# Side-chain replacements in a nanobody designed against a Paenibacillus protein

The target was an ADP-ribosylglycohydrolase family protein from Paenibacillus alginolyticus.

Target sequence: MAWREASNSHVKNGIYGEMCVSAMMAAAAVTADIETIVIAGLTEIPEKSRLAEDIYRIIAWKKETISWEDAIDRIHQQYDEESPLHWCHTNANAMIVALGFLFEINP

Starting nanobody, numbered sequentially: QVQLQESGGGLVAAGGSLRLSCAASGNSIRYYDLGWYRQAPGKERELVASILFTGSAKYADSVKGRFTISRDNAKNTVYLAMASLKPEDTAVYYCAATNMLNIGYSLDSEEAYDYWGQGTQVTVSS

Backbone model:
């Protein structure tokens, strides 16, 4: 499997976003403990990655008691939805899933 | 895990200033929320100030405007700058820390903090 360096980087970021979401959803099927659910997602991605830091930021927003509506706006401002790169949307989706668990707005 | 060691306590005249330090070891405080608590003789331990891993700080009403909590992640140290000290500030001051992923408790609650220092005495003479 041969990838260009830039292409490999974008594919890896997209895969980590999908792995993070899949892990959180799998944990949510067997526990209601939000900390456990979010940790399951974080264990699938590099600790010092941009995605990990983005999820840490959502945790801080929860602790700072900002509204979930404001948190979603911040996510959209951070990630341009018009980006031509798939990984930008995958990271934003992982952030939104984590936000849903942390702010307890999942159906 | 993280170990915490306070320093900078002592005897100070009313109106004076002190700066407490809390040196962390065993792990980086980058992903930790930290707090300063104090306990006067015969009283329950109370929150003085807390600081999130992002740098966002909160203060007890009794110390607002006089105390400042700060963190220096490069030095793995959290500080409490105390000014305009009053005899009522006399207490043992404790540094406390918890992983920022611990979302089950308010940082005002002692139960939020997994790691505690041994304490440093601050005595404010009238």
């Amino acid at each position: 499997m041969a990838w260009r360096e830039a292409s490999n980087s974008h594919v890896k970021n997209g895969i980590y976003g999908e792995m993070c979401v899949s892990a959180m959803m799998a944990a949510a099927a067997v526990t209601a403990d939000i900390e456990t659910i979010v940790i399951a997602g974080l264990t699938e991605i590099p600790e010092k990655s941009r995605l990990a830091e983005d999820i840490y930021r959502i945790i801080a927003w929860k602790k700072e008691t900002i509204s979930w509506e404001d948190a979603i706006d911040r996510i959209h401002q951070q990630y341009d939805e018009e980006s031509p790169l798939h990984w930008c949307h995958t990271n934003a989706n992982a952030m939104i899933v984590a936000l849903g668990f942390l702010f307890e707005i999942n159906p | 895990q993280v170990q915490l060691q306070e320093s900078g306590g002592g005897l100070v005249a009313a109106g004076g200033s002190l700066r407490l330090s809390c040196a962390a070891s065993g792990n980086s405080i980058r992903y930790y929320d930290l707090g300063w608590y104090r306990q006067a003789p015969g009283k329950e331990r109370e929150l003085v100030a807390s600081i999130l891993f992002t740098g966002s700080a909160k203060y007890a009403d009794s110390v607002k405007g006089r105390f400042t909590i700060s963190r220096d992640n490069a030095k793995n140290t959290v500080y409490l700058a105390m000014a305009s000290l009053k005899p009522e500030d006399t207490a043992v001051y404790y540094c406390a820390a918890t992983n920022m992923l611990n979302i089950g408790y308010s940082l005002d609650s002692e139960e939020a903090y997994d790691y505690w220092g041994q304490g440093t005495q601050v005595t404010v003479s009238s």

All structures and binding effects were predicted computationally; none was measured experimentally.

## 1. M100Y + S106P

In the binder's CDR3, M100 packed against target Y56 and I59 and hydrogen-bonded through its backbone to K63, while S106 made no lasting contact. Compared with the starting design, M100Y + S106P was predicted to produce tighter binding and became the running best. Y100 kept those contacts, P106 grazed target T65, and binder Y31 gained a hydrogen bond to target E47. The ring may have covered the helical surface better, or proline may have stiffened the loop.

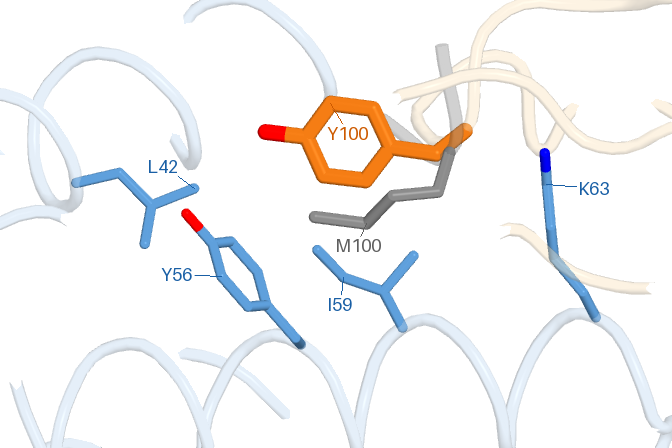
M100Y beside target L42, Y56, I59 and K63, with the old side chain gray, the new one orange and target residues blue. Only one of the repeated predictions is pictured each time, with dashes for its possible hydrogen bonds; the text goes by what most predictions agree on, which may be fewer bonds.

## 2. S56H + L101I

S56 in CDR2 hydrogen-bonded to target E64, and L101 in CDR3 packed against target E35, V38, I39 and I59. The variant's affinity was estimated to be close to that of the running best, which was retained. Both new residues kept these contacts, consistent with preserved polar and aliphatic character, although opposing effects could have cancelled.

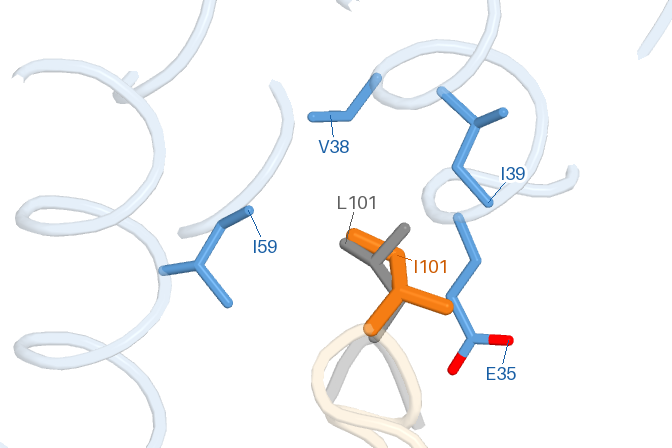
L101I beside target E35, V38, I39 and I59.

## 3. T54S + K58T

In CDR2, T54 lightly touched target Y56 and A60, and K58 brushed target E64. These replacements were predicted to hurt binding severely and were discarded. No reliable bound arrangement emerged. Losing threonine's methyl group or lysine's charge near E64 may have mattered.

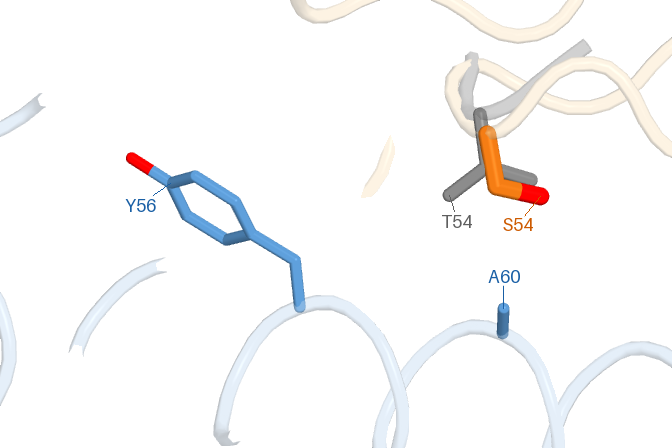
T54S beside target Y56 and A60.

## 4. Y100R + L101W

Binder Y100 and L101 covered the helical patch including target V38, I39, Y56 and I59. The computed verdict was strongly detrimental, and the running best stood. The binder could not be placed with confidence, perhaps because arginine brought charge to a nonpolar surface or tryptophan was too bulky.

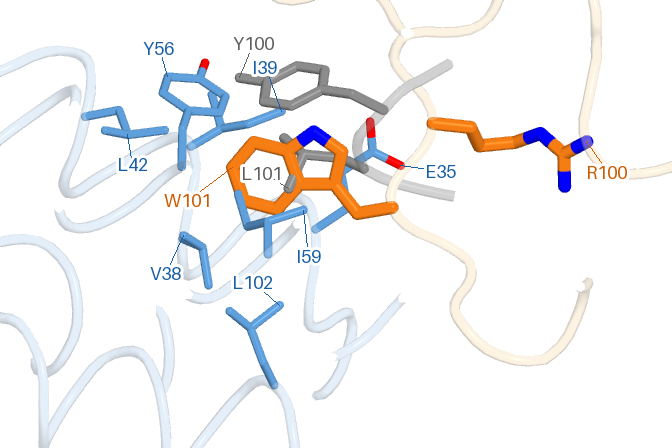
Y100R + L101W beside target V38, I39, L42, Y56 and I59.

## 5. T54V + L107I

Binder T54 only skimmed target Y56 and A60, while L107 in CDR3 rested on target K63. The pair was predicted to produce much tighter binding and became the running best. V54 packed against Y56 and A60, and I107 added a backbone-to-backbone hydrogen bond with K63. Exchanging a hydroxyl for a methyl probably suited the nonpolar contact, while isoleucine's branching may have favored a bonding geometry.

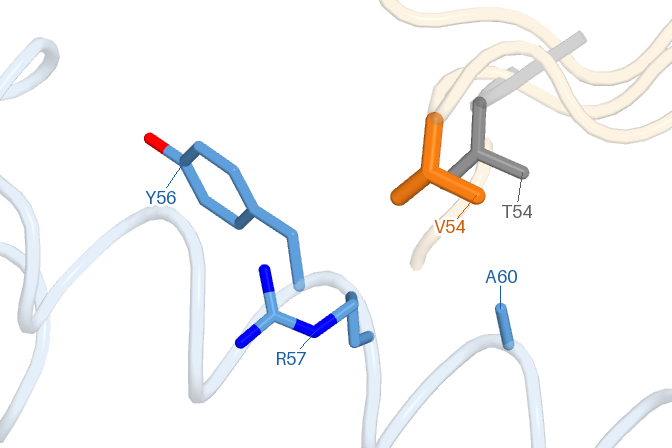
T54V beside target Y56, R57 and A60.

## 6. L101I

Binder L101 now touched target E35, I39 and I59, having lost V38 in the preceding step. The L101I variant's affinity was estimated to be higher than that of the running best, and it was carried forward. Isoleucine restored the V38 contact. That may explain the contrast with candidate 2, where leucine already reached V38, though S56H was also present there.

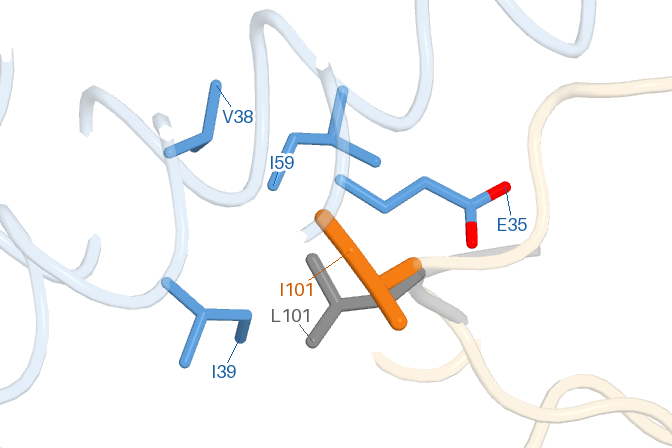
L101I beside target E35, V38, I39 and I59.

## 7. L52V

L52 in CDR2 lay against target A60 and E64. Its replacement was predicted to hurt binding and was not kept. Valine retained both partners, but binder V54 lost target A60 and binder S56 lost its hydrogen bond to target E64. The shorter side chain probably shifted the loop.

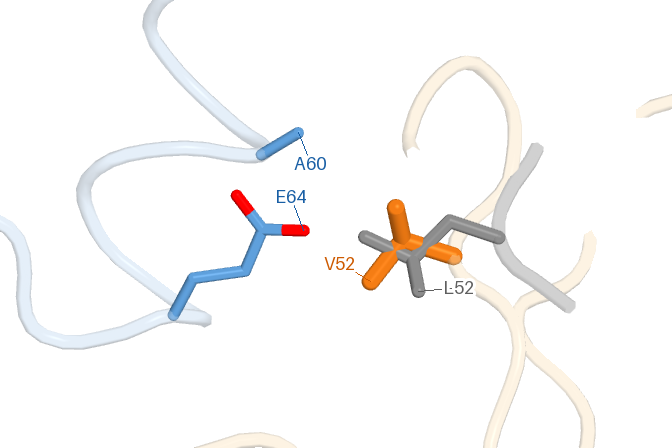
L52V beside target A60 and E64.

## 8. Y31L + N102K

Y31 in CDR1 packed against and hydrogen-bonded to target E47; N102 in CDR3 bonded through its backbone to target K63. The predicted effect was detrimental, leaving the running best unchanged. L31 hardly reached E47, and binder V54 lost target A60, although K102 kept the backbone bond. The missing hydroxyl or the added positive charge near K63 could have been responsible.

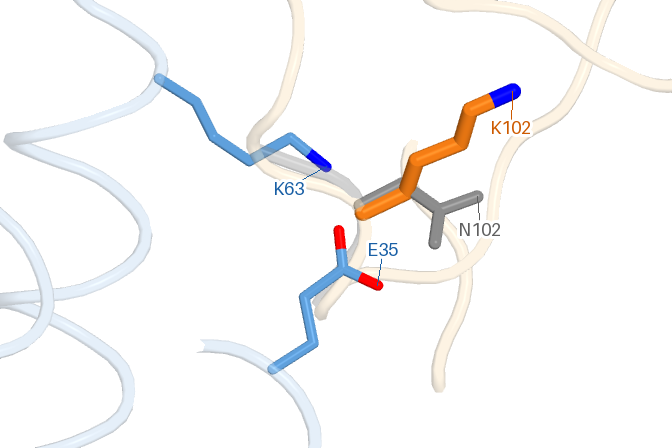
N102K beside target E35 and K63.

## 9. F53L + I101Q

F53 in CDR2 packed against target Y56, and binder I101 against target E35, V38, I39 and I59. The pair was predicted to produce much looser binding than the running best and was dropped. No dependable complex was obtained. Aromatic packing was removed and a polar amide introduced at a largely hydrophobic site, either a plausible cause.

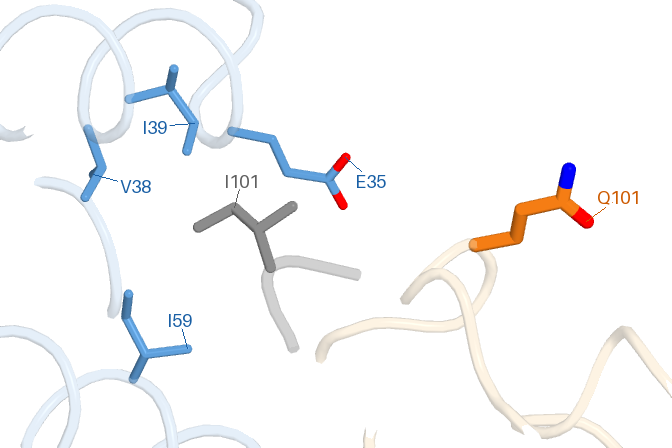
I101Q, laid onto the earlier design's pose, beside target E35, V38, I39 and I59.

## 10. Y31L + S56H

Binder Y31 and S56 hydrogen-bonded to target E47 and E64, respectively. Affinity was estimated to be close to that of the running best, which remained in place. L31 had no steady contact and binder V54 lost target A60, but H56 both bonded to and packed against E64. Either the E47 contact mattered little or histidine compensated.

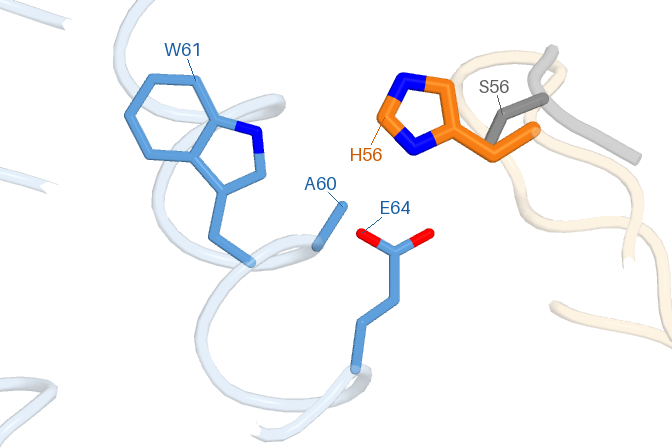
S56H beside target A60, W61 and E64.

## 11. N102S

Binder N102 engaged target K63 through its backbone. Serine was predicted to leave binding essentially unchanged and was not adopted. The hydrogen bond persisted, suggesting that another small polar side chain served equally well.

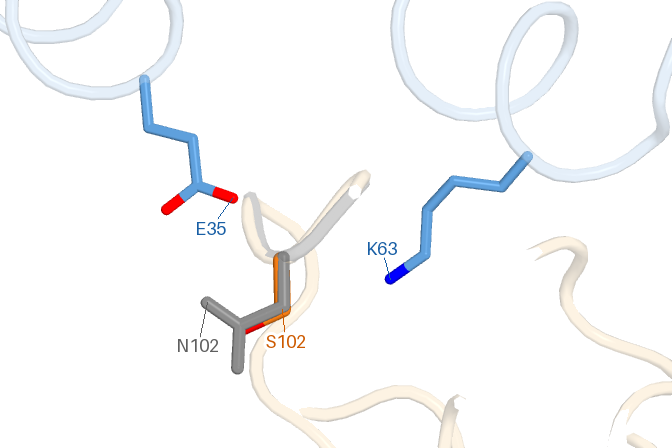
N102S beside target E35 and K63.

## 12. L52F + N102W

Binder L52 contacted target A60 and E64, while N102 made its backbone bond to target K63. The computed verdict was strongly detrimental, and the candidate was discarded. Both aromatics kept these contacts, but binder V54, S56 and I101 lost their contacts with target A60, E64 and V38, respectively. The added bulk may have displaced neighboring residues.

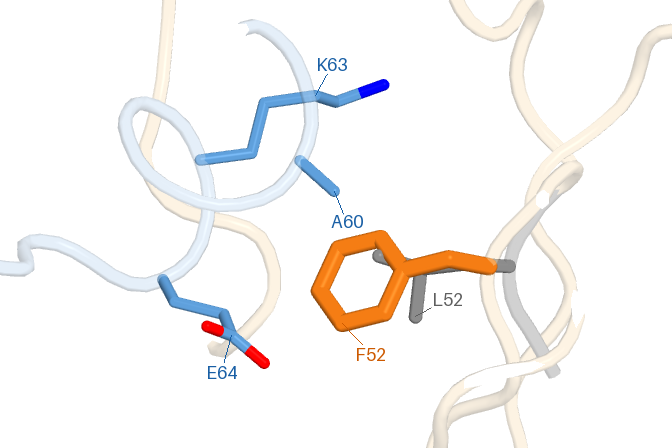
L52F beside target A60, K63 and E64.

## 13. Y31L + I107L

Binder Y31 bonded to target E47, and I107 both packed against target K63 and bonded to its backbone. Compared with the running best, the pair was predicted to produce much looser binding and was not retained. L31 only grazed E47, L107 lost the backbone bond, and binder P106 lost target T65. Since Y31L was tolerated in candidate 10, the reversion at 107 was the likelier cause.

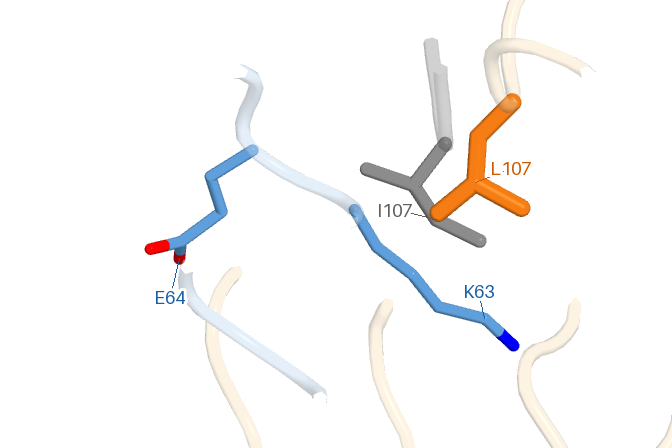
I107L beside target K63 and E64.

## 14. N102Y + I103Y

Binder N102 bonded to target K63. Binder I103 packed among target I34, E35, K62, K63 and L102, with a backbone hydrogen bond to E35. Affinity was estimated to be far below that of the running best, which stood. The binder's placement became uncertain, possibly because the rings crowded this closely surrounded loop segment.

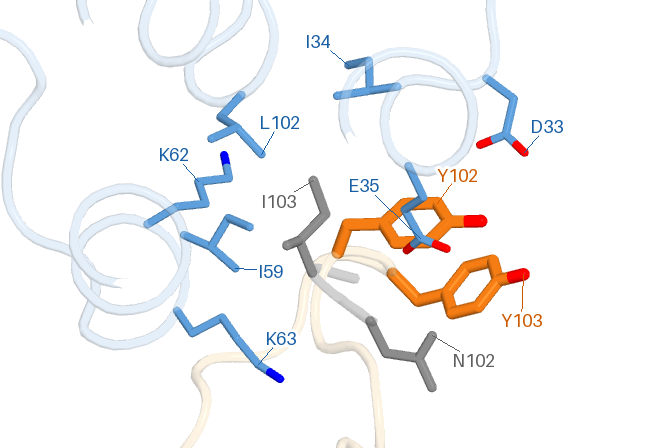
N102Y + I103Y, laid onto the earlier design's pose, beside target I34, E35, K62, K63 and L102.

## 15. Y100Q + P106Q

Binder Y100 covered target L42, Y56 and I59, and P106 rested on target T65. The glutamines were predicted to hurt binding greatly and were rejected. No convincing pose was found, perhaps through loss of hydrophobic coverage or of proline's rigidity.

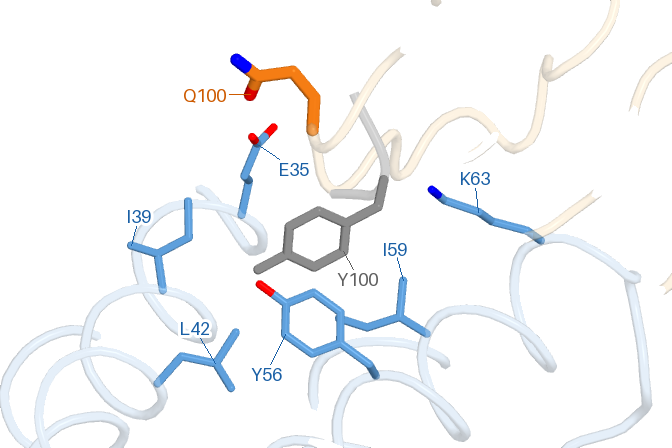
Y100Q beside target L42, Y56, I59 and K63.

## 16. D33E + N102L

D33 in CDR1 formed a salt bridge with target K63, the backbone partner of binder N102. The predicted effect was strongly detrimental, so neither replacement was kept. The complex could not be modelled reliably. Glutamate preserved the charge but may have been too long, or leucine may have disturbed CDR3.

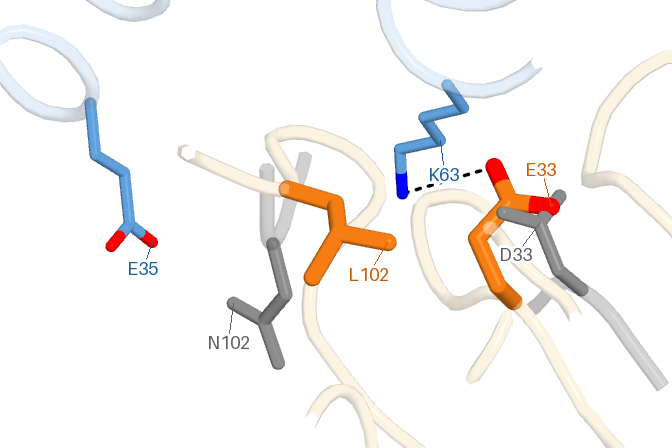
D33E + N102L beside target E35 and K63.

## 17. F53V + V54G

Binder F53 and V54 both packed against target Y56, with V54 also reaching A60. The pair was predicted to produce much looser binding, and the running best was retained. V53 still contacted Y56, but G54 merely skimmed target Y56, R57 and A60. Reduced nonpolar surface and a more flexible loop were plausible reasons.

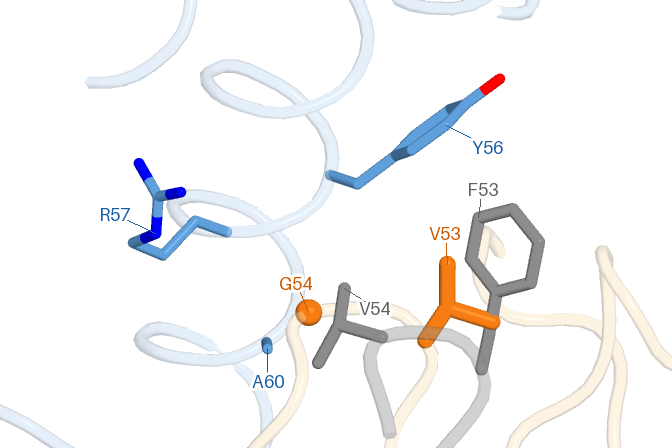
F53V + V54G beside target Y56, R57 and A60.

## 18. D33S + P106K

Binder D33 paired with target K63, and P106 packed against target T65. Affinity was estimated to be far lower than that of the running best, and the candidate was discarded. No trustworthy pose resulted. Serine removed the salt-bridging charge, while lysine added positive charge near K63 and relaxed the backbone; their contributions could not be separated.

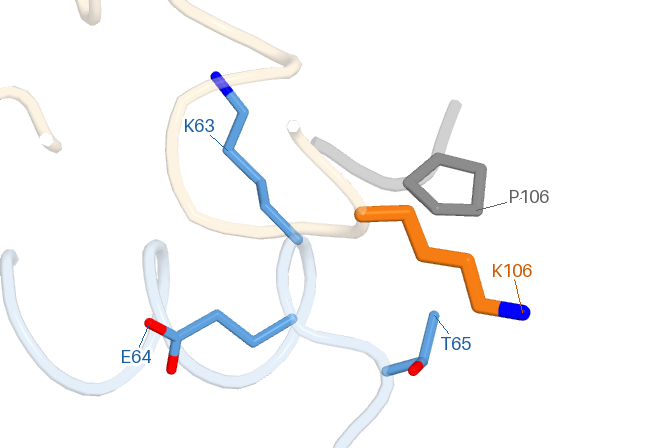
P106K, laid onto the earlier design's pose, beside target K63, E64 and T65.

## The final design and the target's preferences

Candidate 6 was the best overall. It carried T54V + M100Y + L101I + S106P + L107I, had a confidently modelled interface, and was predicted to bind far more tightly than the starting design.

Final sequence: QVQLQESGGGLVAAGGSLRLSCAASGNSIRYYDLGWYRQAPGKERELVASILFVGSAKYADSVKGRFTISRDNAKNTVYLAMASLKPEDTAVYYCAATNYINIGYPIDSEEAYDYWGQGTQVTVSS

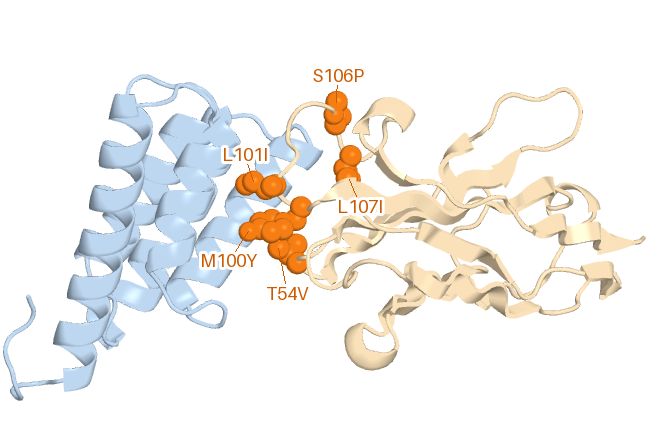
The final complex, with the target pale blue, the binder pale orange and side chains differing from the start as orange spheres.

The predictions favored closely fitted hydrophobic side chains on the target's helices. In CDR3, these were tyrosine at 100 over target L42, Y56 and I59, isoleucine at 101 against target V38, I39 and I59, and isoleucine at 103 near target I34 and L102. In CDR2, they were leucine at 52, phenylalanine at 53 and valine at 54, together covering target Y56, A60 and E64.

Target K63 was the polar hub, forming a salt bridge with binder D33 and hydrogen bonds with the binder backbone at 99, 100, 102 and 107. The favored setting had isoleucine at 107, proline at 106 and a small polar residue at 102. Binder position 56 appeared to accept serine or histidine as a partner for target E64, while Y31's bond to target E47 seemed less essential.

The predictions disfavored shortening binder L52. They also disfavored candidates with polar or charged residues at 100 or 101, aromatic bulk at 52 or 101 to 103, smaller residues at 53 or 54, or replacements of D33 or P106, although these came from paired replacements and remained uncertain individually.